# Side-chain swaps in a nanobody against a Euzebya DUF952 protein

The target was a DUF952 domain-containing protein from Euzebya.

Target sequence: MTAGPVIVHVIGRDEWAAVADVLAPASLEVEGFVHCADPDQVAGVIERYYADRDDLLLLQIDVGRVEAPIVREDTTGRGEAFPHVYGPIPRAAVVDVTPA

Starting nanobody, numbered sequentially along the chain: DVQLVESGGGLVQPGGSLRLSCAASGDIDDFYYMGWYRQAPGKQRELVATILRNGRTNYADSVKGRFTISRDNAKNTVYLQMNSLRPEDTAVYYCNAREDAFNVDGPEYWGQGTLVTVSS

Folding the sequences together gives this model.
Amino acid sequence: MTAGPVIVHVIGRDEWAAVADVLAPASLEVEGFVHCADPDQVAGVIERYYADRDDLLLLQIDVGRVEAPIVREDTTGRGEAFPHVYGPIPRAAVVDVTPA
Amino acid sequence: DVQLVESGGGLVQPGGSLRLSCAASGDIDDFYYMGWYRQAPGKQRELVATILRNGRTNYADSVKGRFTISRDNAKNTVYLQMNSLRPEDTAVYYCNAREDAFNVDGPEYWGQGTLVTVSS
């Protein structure tokens, strides 16, 4: 038996404060999925997409508590696949919140 | 400077078809996604369709099966084929694009809009 795997969602403090029962970022409506990363991908995501931000939190998401499909895919064309969650994520699936 | 220019709007009868185009020009070569929104009088702007760089698409439920989004990455152009048009599709249609994934603070670009009127 191994510890349950986690994926990470990067979010601003104010956006996280507004989340009630489910995490449903704008990308879910616009792109059809929530952007996540495996833990070893997080530093690259911050550097490439969020370098100028100092208001970010890392949400550690227990994969076992996510009912929506998780599909690892490369939508950016940069040769790196990321876990995309095709539905809202229950707040209860977030098992840790740390500063980025 | 980046500009998005829509074309292809007009007046069409119910059941008819239109094809919208949106061409990007300026100092940017590529977008993570391009898409279409629409706004009817007195209503909020709503998503119609998006297409990602790799070709993956997402559609509003109200247009699935009737509208098809496509893109030509070499031309930085996105198209919306609208079939089986209904009066409730009447709206100004806006082209939209973003450079990068992950909800980053990068620029979001909007066109001027093109009017689609579906009326007998």

All structures and effects here were computed, and none were measured experimentally.

## Step 1: N58Y and F102Y

Computed binding fell sharply relative to the starting design. In CDR2, N58 had hydrogen-bonded to the backbone of target E29 and V30, while F102 in CDR3 had rested against target H35, V45, Y49, Y50 and F82. The variant could not be placed reliably, leaving the cause unclear.

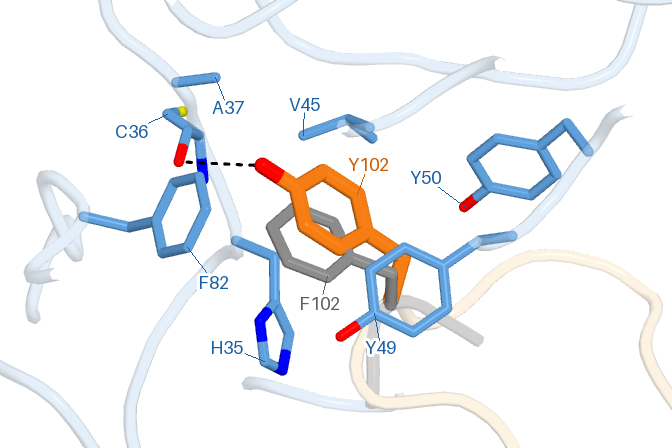
F102Y near target H35, V45, Y49, Y50 and F82, with the old side chain gray, the new one orange and target residues blue. The close-ups each come from a single predicted structure, whose polar contacts are dashed; a bond that most other predictions lack is treated as absent in the text.

## Step 2: L52V and R56N

The predicted effect of these CDR2 swaps was negative. The shorter V52 kept target E31 and T75 but no longer reached F33, and neutral N56 gave up the salt bridge to target E73. Either loss could have contributed.

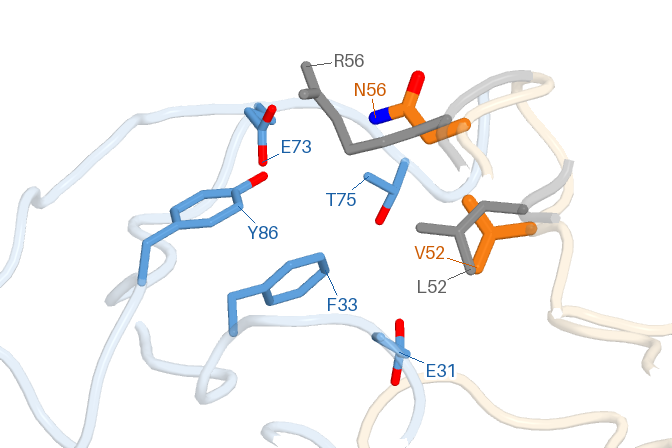
L52V and R56N beside target E31, F33, E73 and T75.

## Step 3: F102I

This swap was superior by the score and became the current lead. I102 left the aromatic patch for target A26, S27 and V30, with a backbone hydrogen bond to E31. Binder A101 met target H35, and N103 hydrogen-bonded to target Y50. The gain may have come from this rearrangement of CDR3.

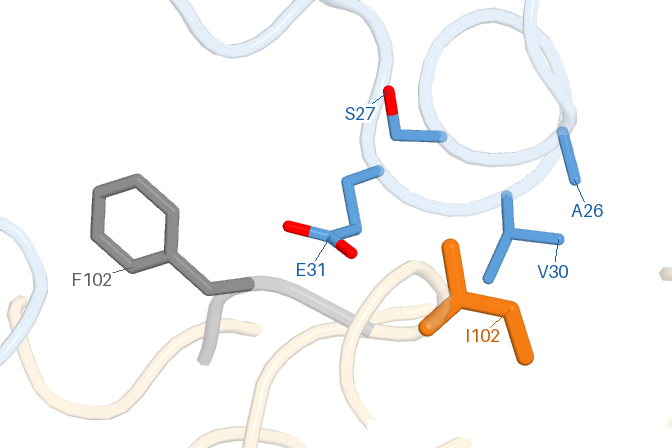
F102I with target A26, S27, V30 and E31, the old binder overlaid on the new pose.

## Step 4: Y33R and A101P

Computed binding went up, and both swaps joined the current lead. In CDR1, R33 preserved the packing against target V30 and E31 and added a salt bridge to E31. In CDR3, P101 traded target H35 for Y49 and T76, and I102 now lay against Y49 and Y50. Charge pairing and a stiffer loop were both plausible benefits.

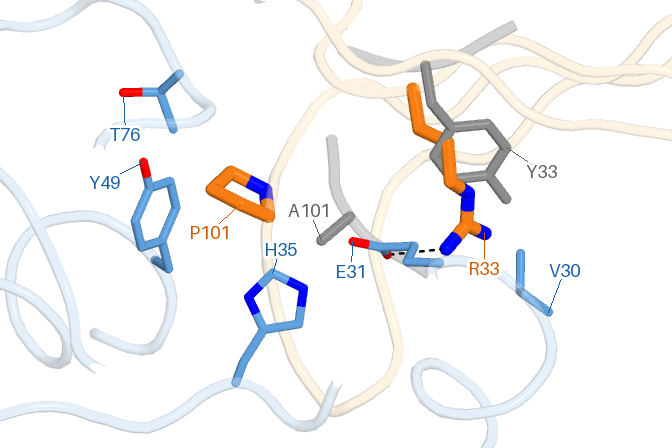
Y33R and A101P among target V30, E31, H35, Y49 and T76.

## Step 5: L52T and I102F

The pair was inferior to the current lead by the score. F102 reached target V10, H35, C36, A37, V45 and Y50. T52 hydrogen-bonded to the backbone of target T75 but lost E31 and F33. As in step 2, shortening position 52 may have cost useful packing, though neither swap was tested alone here.

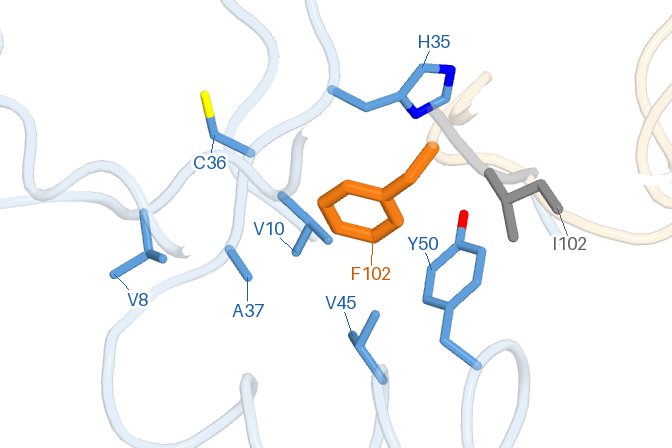
I102F near target V10, H35, C36, A37, V45 and Y50.

## Step 6: Y32D and D100N

These swaps were predicted to be very harmful. In CDR1, Y32 had hydrogen-bonded to target E31 and T75 and packed against H35 and T76. D32 kept only T76, while adding a salt bridge to R78. Since N100 in CDR3 still touched target Y49, losing the tyrosine seemed the likelier cause.

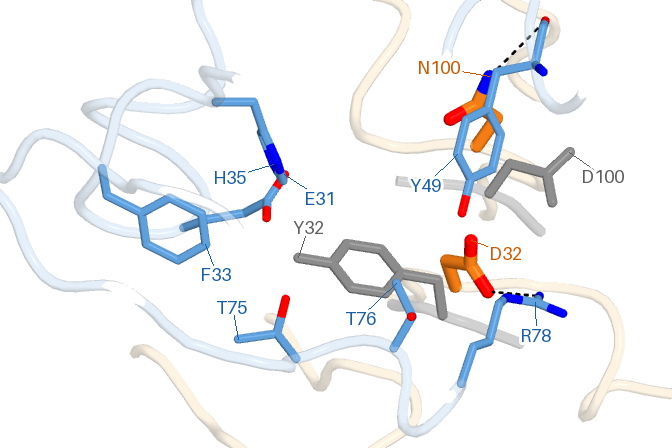
Y32D and D100N with target E31, H35, Y49, T75, T76 and R78.

## Step 7: R53H

The predicted effect of this CDR2 swap was neutral, and it was not kept. Like the binder's arginine, H53 hydrogen-bonded to the backbone of target T76. It also packed there and removed a positive charge near target R78, but binder Y32 switched its hydrogen bond from T75 to H35. These changes may have offset each other.

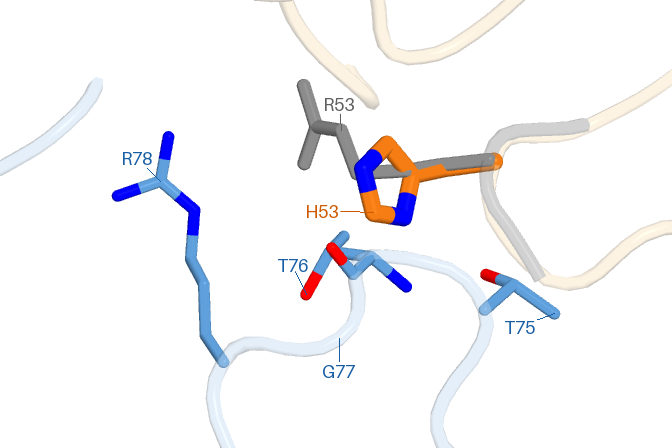
R53H beside target T75, T76, G77 and R78.

## Step 8: V104Y and D105Q

Computed binding went down with this CDR3 pair. V104 had nestled against target I11, Y50 and L56, whereas the bulkier Y104 found no stable partner. Q105 leaned on target R53, but binder Y32 lost target H35 and N103 lost H9, suggesting a disturbed fit.

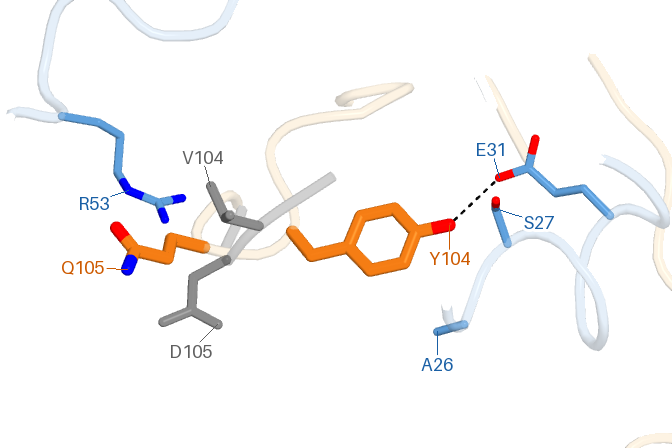
V104Y and D105Q with target A26, S27, E31 and R53, the old binder overlaid on the new pose.

## Step 9: P101H and N103K

This CDR3 variant was far inferior by the score. H101 retained target Y49 and T76 and added H35. K103 packed against target Y49 and Y50 but lacked the asparagine's contact with H9 and hydrogen bond to the V10 backbone. The contacts did not readily explain so large a drop.

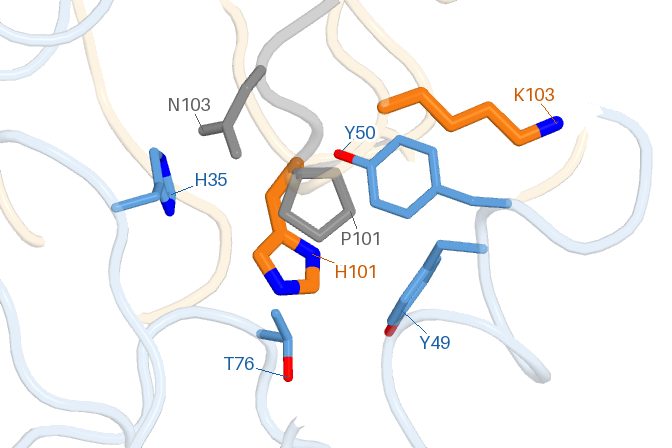
P101H and N103K with target H35, Y49, Y50 and T76, the old binder overlaid on the new pose.

## Step 10: N58D

On its own, this swap had a strongly negative predicted effect. N58 had hydrogen-bonded to the backbone of target E29 and V30 and packed against E31, while D58 only grazed E29 and V30. Aspartate matches asparagine in size but has no amide hydrogens to donate, and its charge probably suited the nearby glutamates poorly.

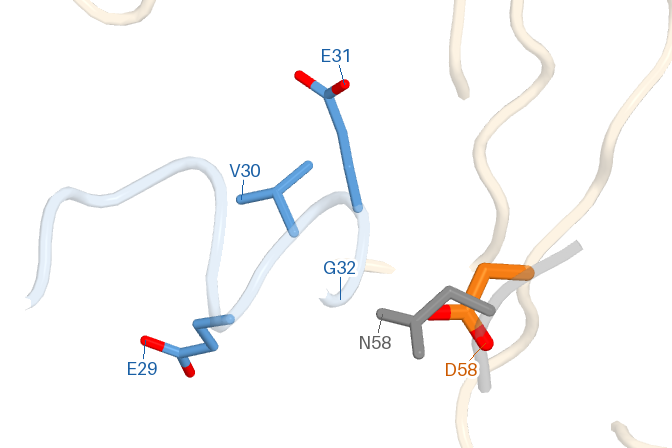
N58D facing target E29, V30, E31 and G32.

## Step 11: I102W and D105R

Both CDR3 swaps entered the current lead, as computed binding rose. Where I102 had touched only target Y49 and Y50, W102 also covered H35, C36, A37, V45 and F82. R105 formed a salt bridge with target D55, despite lying near the like-charged target R53. Either could have helped, and step 3 had shown that an aromatic at 102 was not automatically favored.

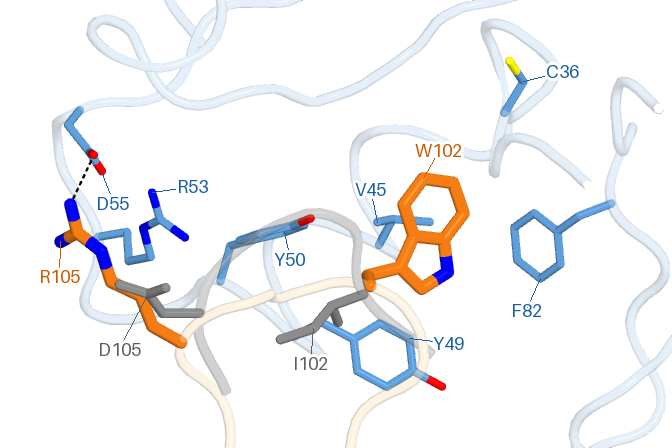
I102W and D105R among target C36, V45, Y49, Y50, R53, D55 and F82.

## Step 12: R56E and V104E

The pair was predicted to be helpful and was carried forward. V104, by now only brushing target R53, became a glutamate that formed a salt bridge with it, although close to target E15. E56 kept a hydrogen bond to target Y86 but replaced the E73 salt bridge with a like-charge encounter. The new CDR3 pairing may have outweighed these costs, but the contacts did not settle it.

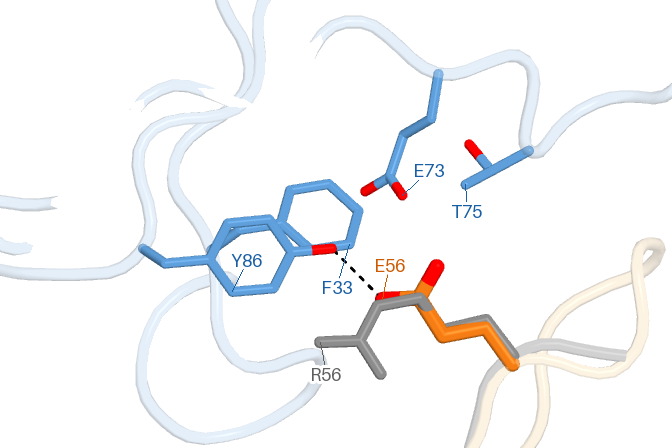
R56E near target F33, E73, T75 and Y86.

## Step 13: N58F and P101Y

Computed binding dropped steeply. F58 lay along target E29 to G32 without the asparagine's hydrogen bonds. Y101 added contacts with target F82 and H84, while binder E104 lost its salt bridge. Given step 10, the missing amide at 58 was a likely contributor.

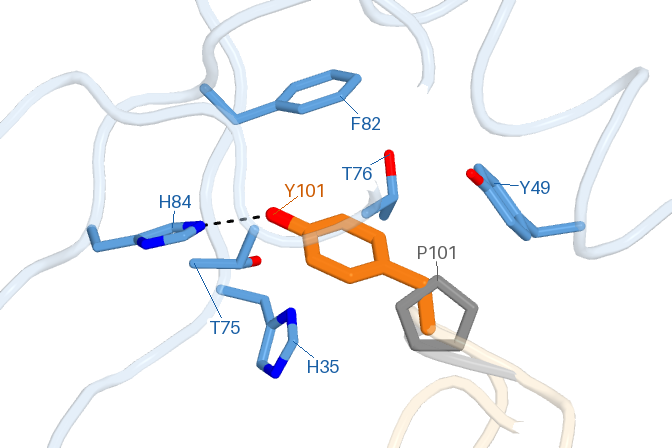
P101Y with target H35, Y49, T76, F82 and H84.

## Step 14: R33I and N54D

By the score, this variant was inferior to the current lead. I33 still touched target E31 but lost the salt bridge and the V30 contact. In CDR2, D54 packed against target T75 as before. Binder R98 paired with E31 instead, apparently without making up the difference.

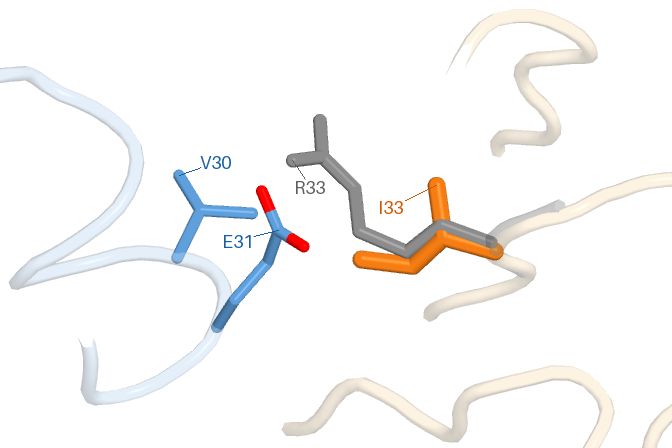
R33I beside target V30 and E31.

## Step 15: Y32H

This single swap was predicted to be harmful. H32 preserved the hydrogen bond to target E31 but lost the one to T75, along with the packing against E31, H35, T75 and T76. The smaller ring probably could not span the site.

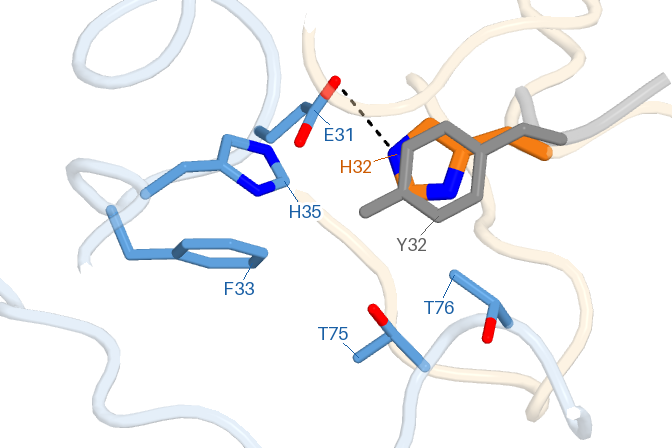
Y32H among target E31, F33, H35, T75 and T76.

## Step 16: T50K and N58K

The predicted effect of these CDR2 lysines was strongly negative. T50 and N58 had each hydrogen-bonded to the backbone of target V30. K50 shifted to the E31 backbone, K58 held only that of E29, and framework L47 lost V30. Short polar side chains seemed to fit here better than long positive ones, despite the acidic surroundings.

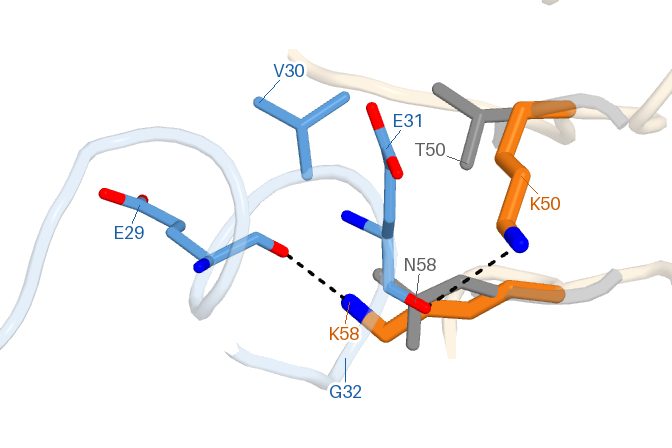
T50K and N58K along target E29, V30, E31 and G32.

## Step 17: Y32R and N103I

Computed binding went down a long way. The swaps removed the ring of Y32 and the amide of N103, a residue that had hydrogen-bonded to target R53 and the Y49 backbone. With no trustworthy model of the complex, the new contacts remained unknown.

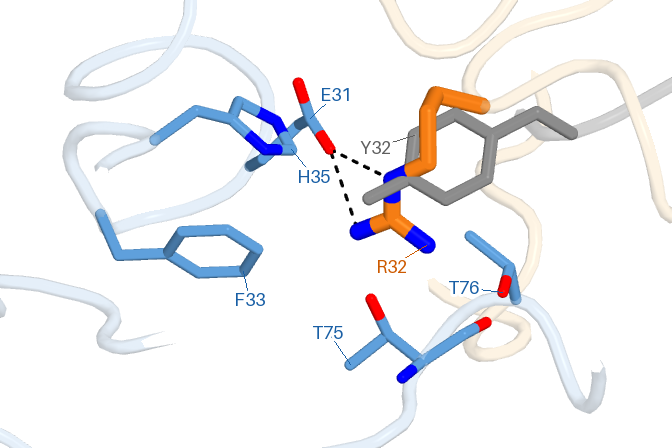
Y32R near target E31, F33, H35, T75 and T76.

## Step 18: Y32V and R33K

This CDR1 pair was predicted to be highly harmful, and its binding position was uncertain. Lysine retained the charge that had paired with target E31, but valine offered neither tyrosine's ring nor its hydroxyl. That made position 32 the stronger suspect.

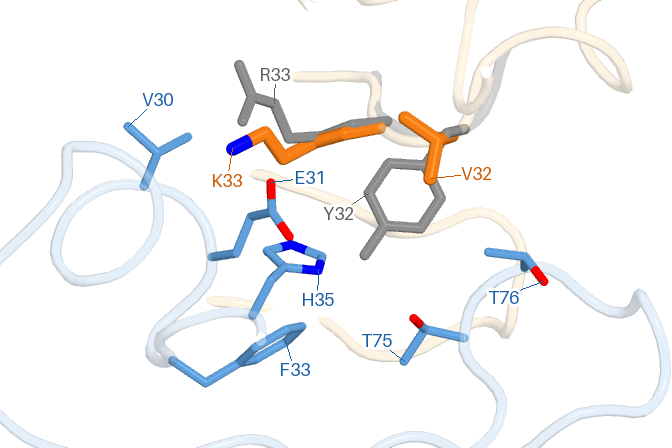
Y32V and R33K with target V30, E31, H35, T75 and T76, the variant overlaid on the earlier design's pose.

## What this target wants from a binder

The best design came from step 12 and carried Y33R, R56E, A101P, F102W, V104E and D105R. It was far superior to the start by the score, with a confidently modelled interface.

Final sequence: DVQLVESGGGLVQPGGSLRLSCAASGDIDDFYRMGWYRQAPGKQRELVATILRNGETNYADSVKGRFTISRDNAKNTVYLQMNSLRPEDTAVYYCNAREDPWNERGPEYWGQGTLVTVSS

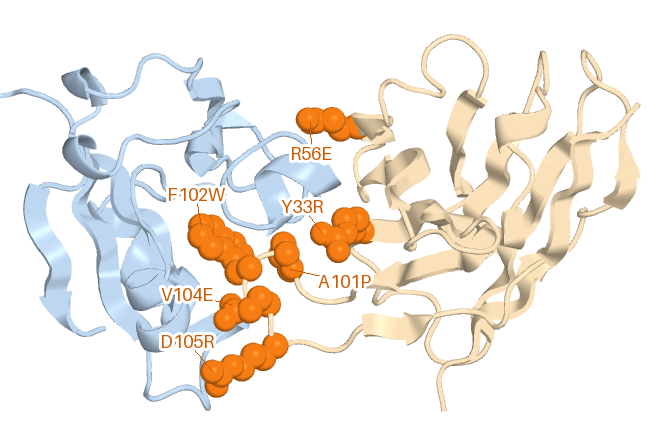
The final complex, with the target pale blue, the binder pale orange and side chains that differ from the start as orange spheres.

The predictions favor a close fit around target E29 to E31: N58 and T50 to hydrogen-bond to the backbone, R33 to pair with E31, and Y32 to bridge E31 and T75. Single swaps gave the firmest support to N58 and Y32. Leucine at 52 appears useful for reaching target F33, while binder position 53 accepts arginine or histidine.

In CDR3, the predictions favor P101, then W102 against the patch around target H35, V45, Y49, Y50 and F82, then a hydrogen-bonding N103. E104 and R105 complement target R53 and D55. These preferences, like E56, rest on paired swaps and are less certain individually.

The predictions argue against replacing Y32, shortening L52, or putting charged or aromatic residues at 58. Extra packing or a new salt bridge did not reliably raise computed binding when established contacts were lost along the way.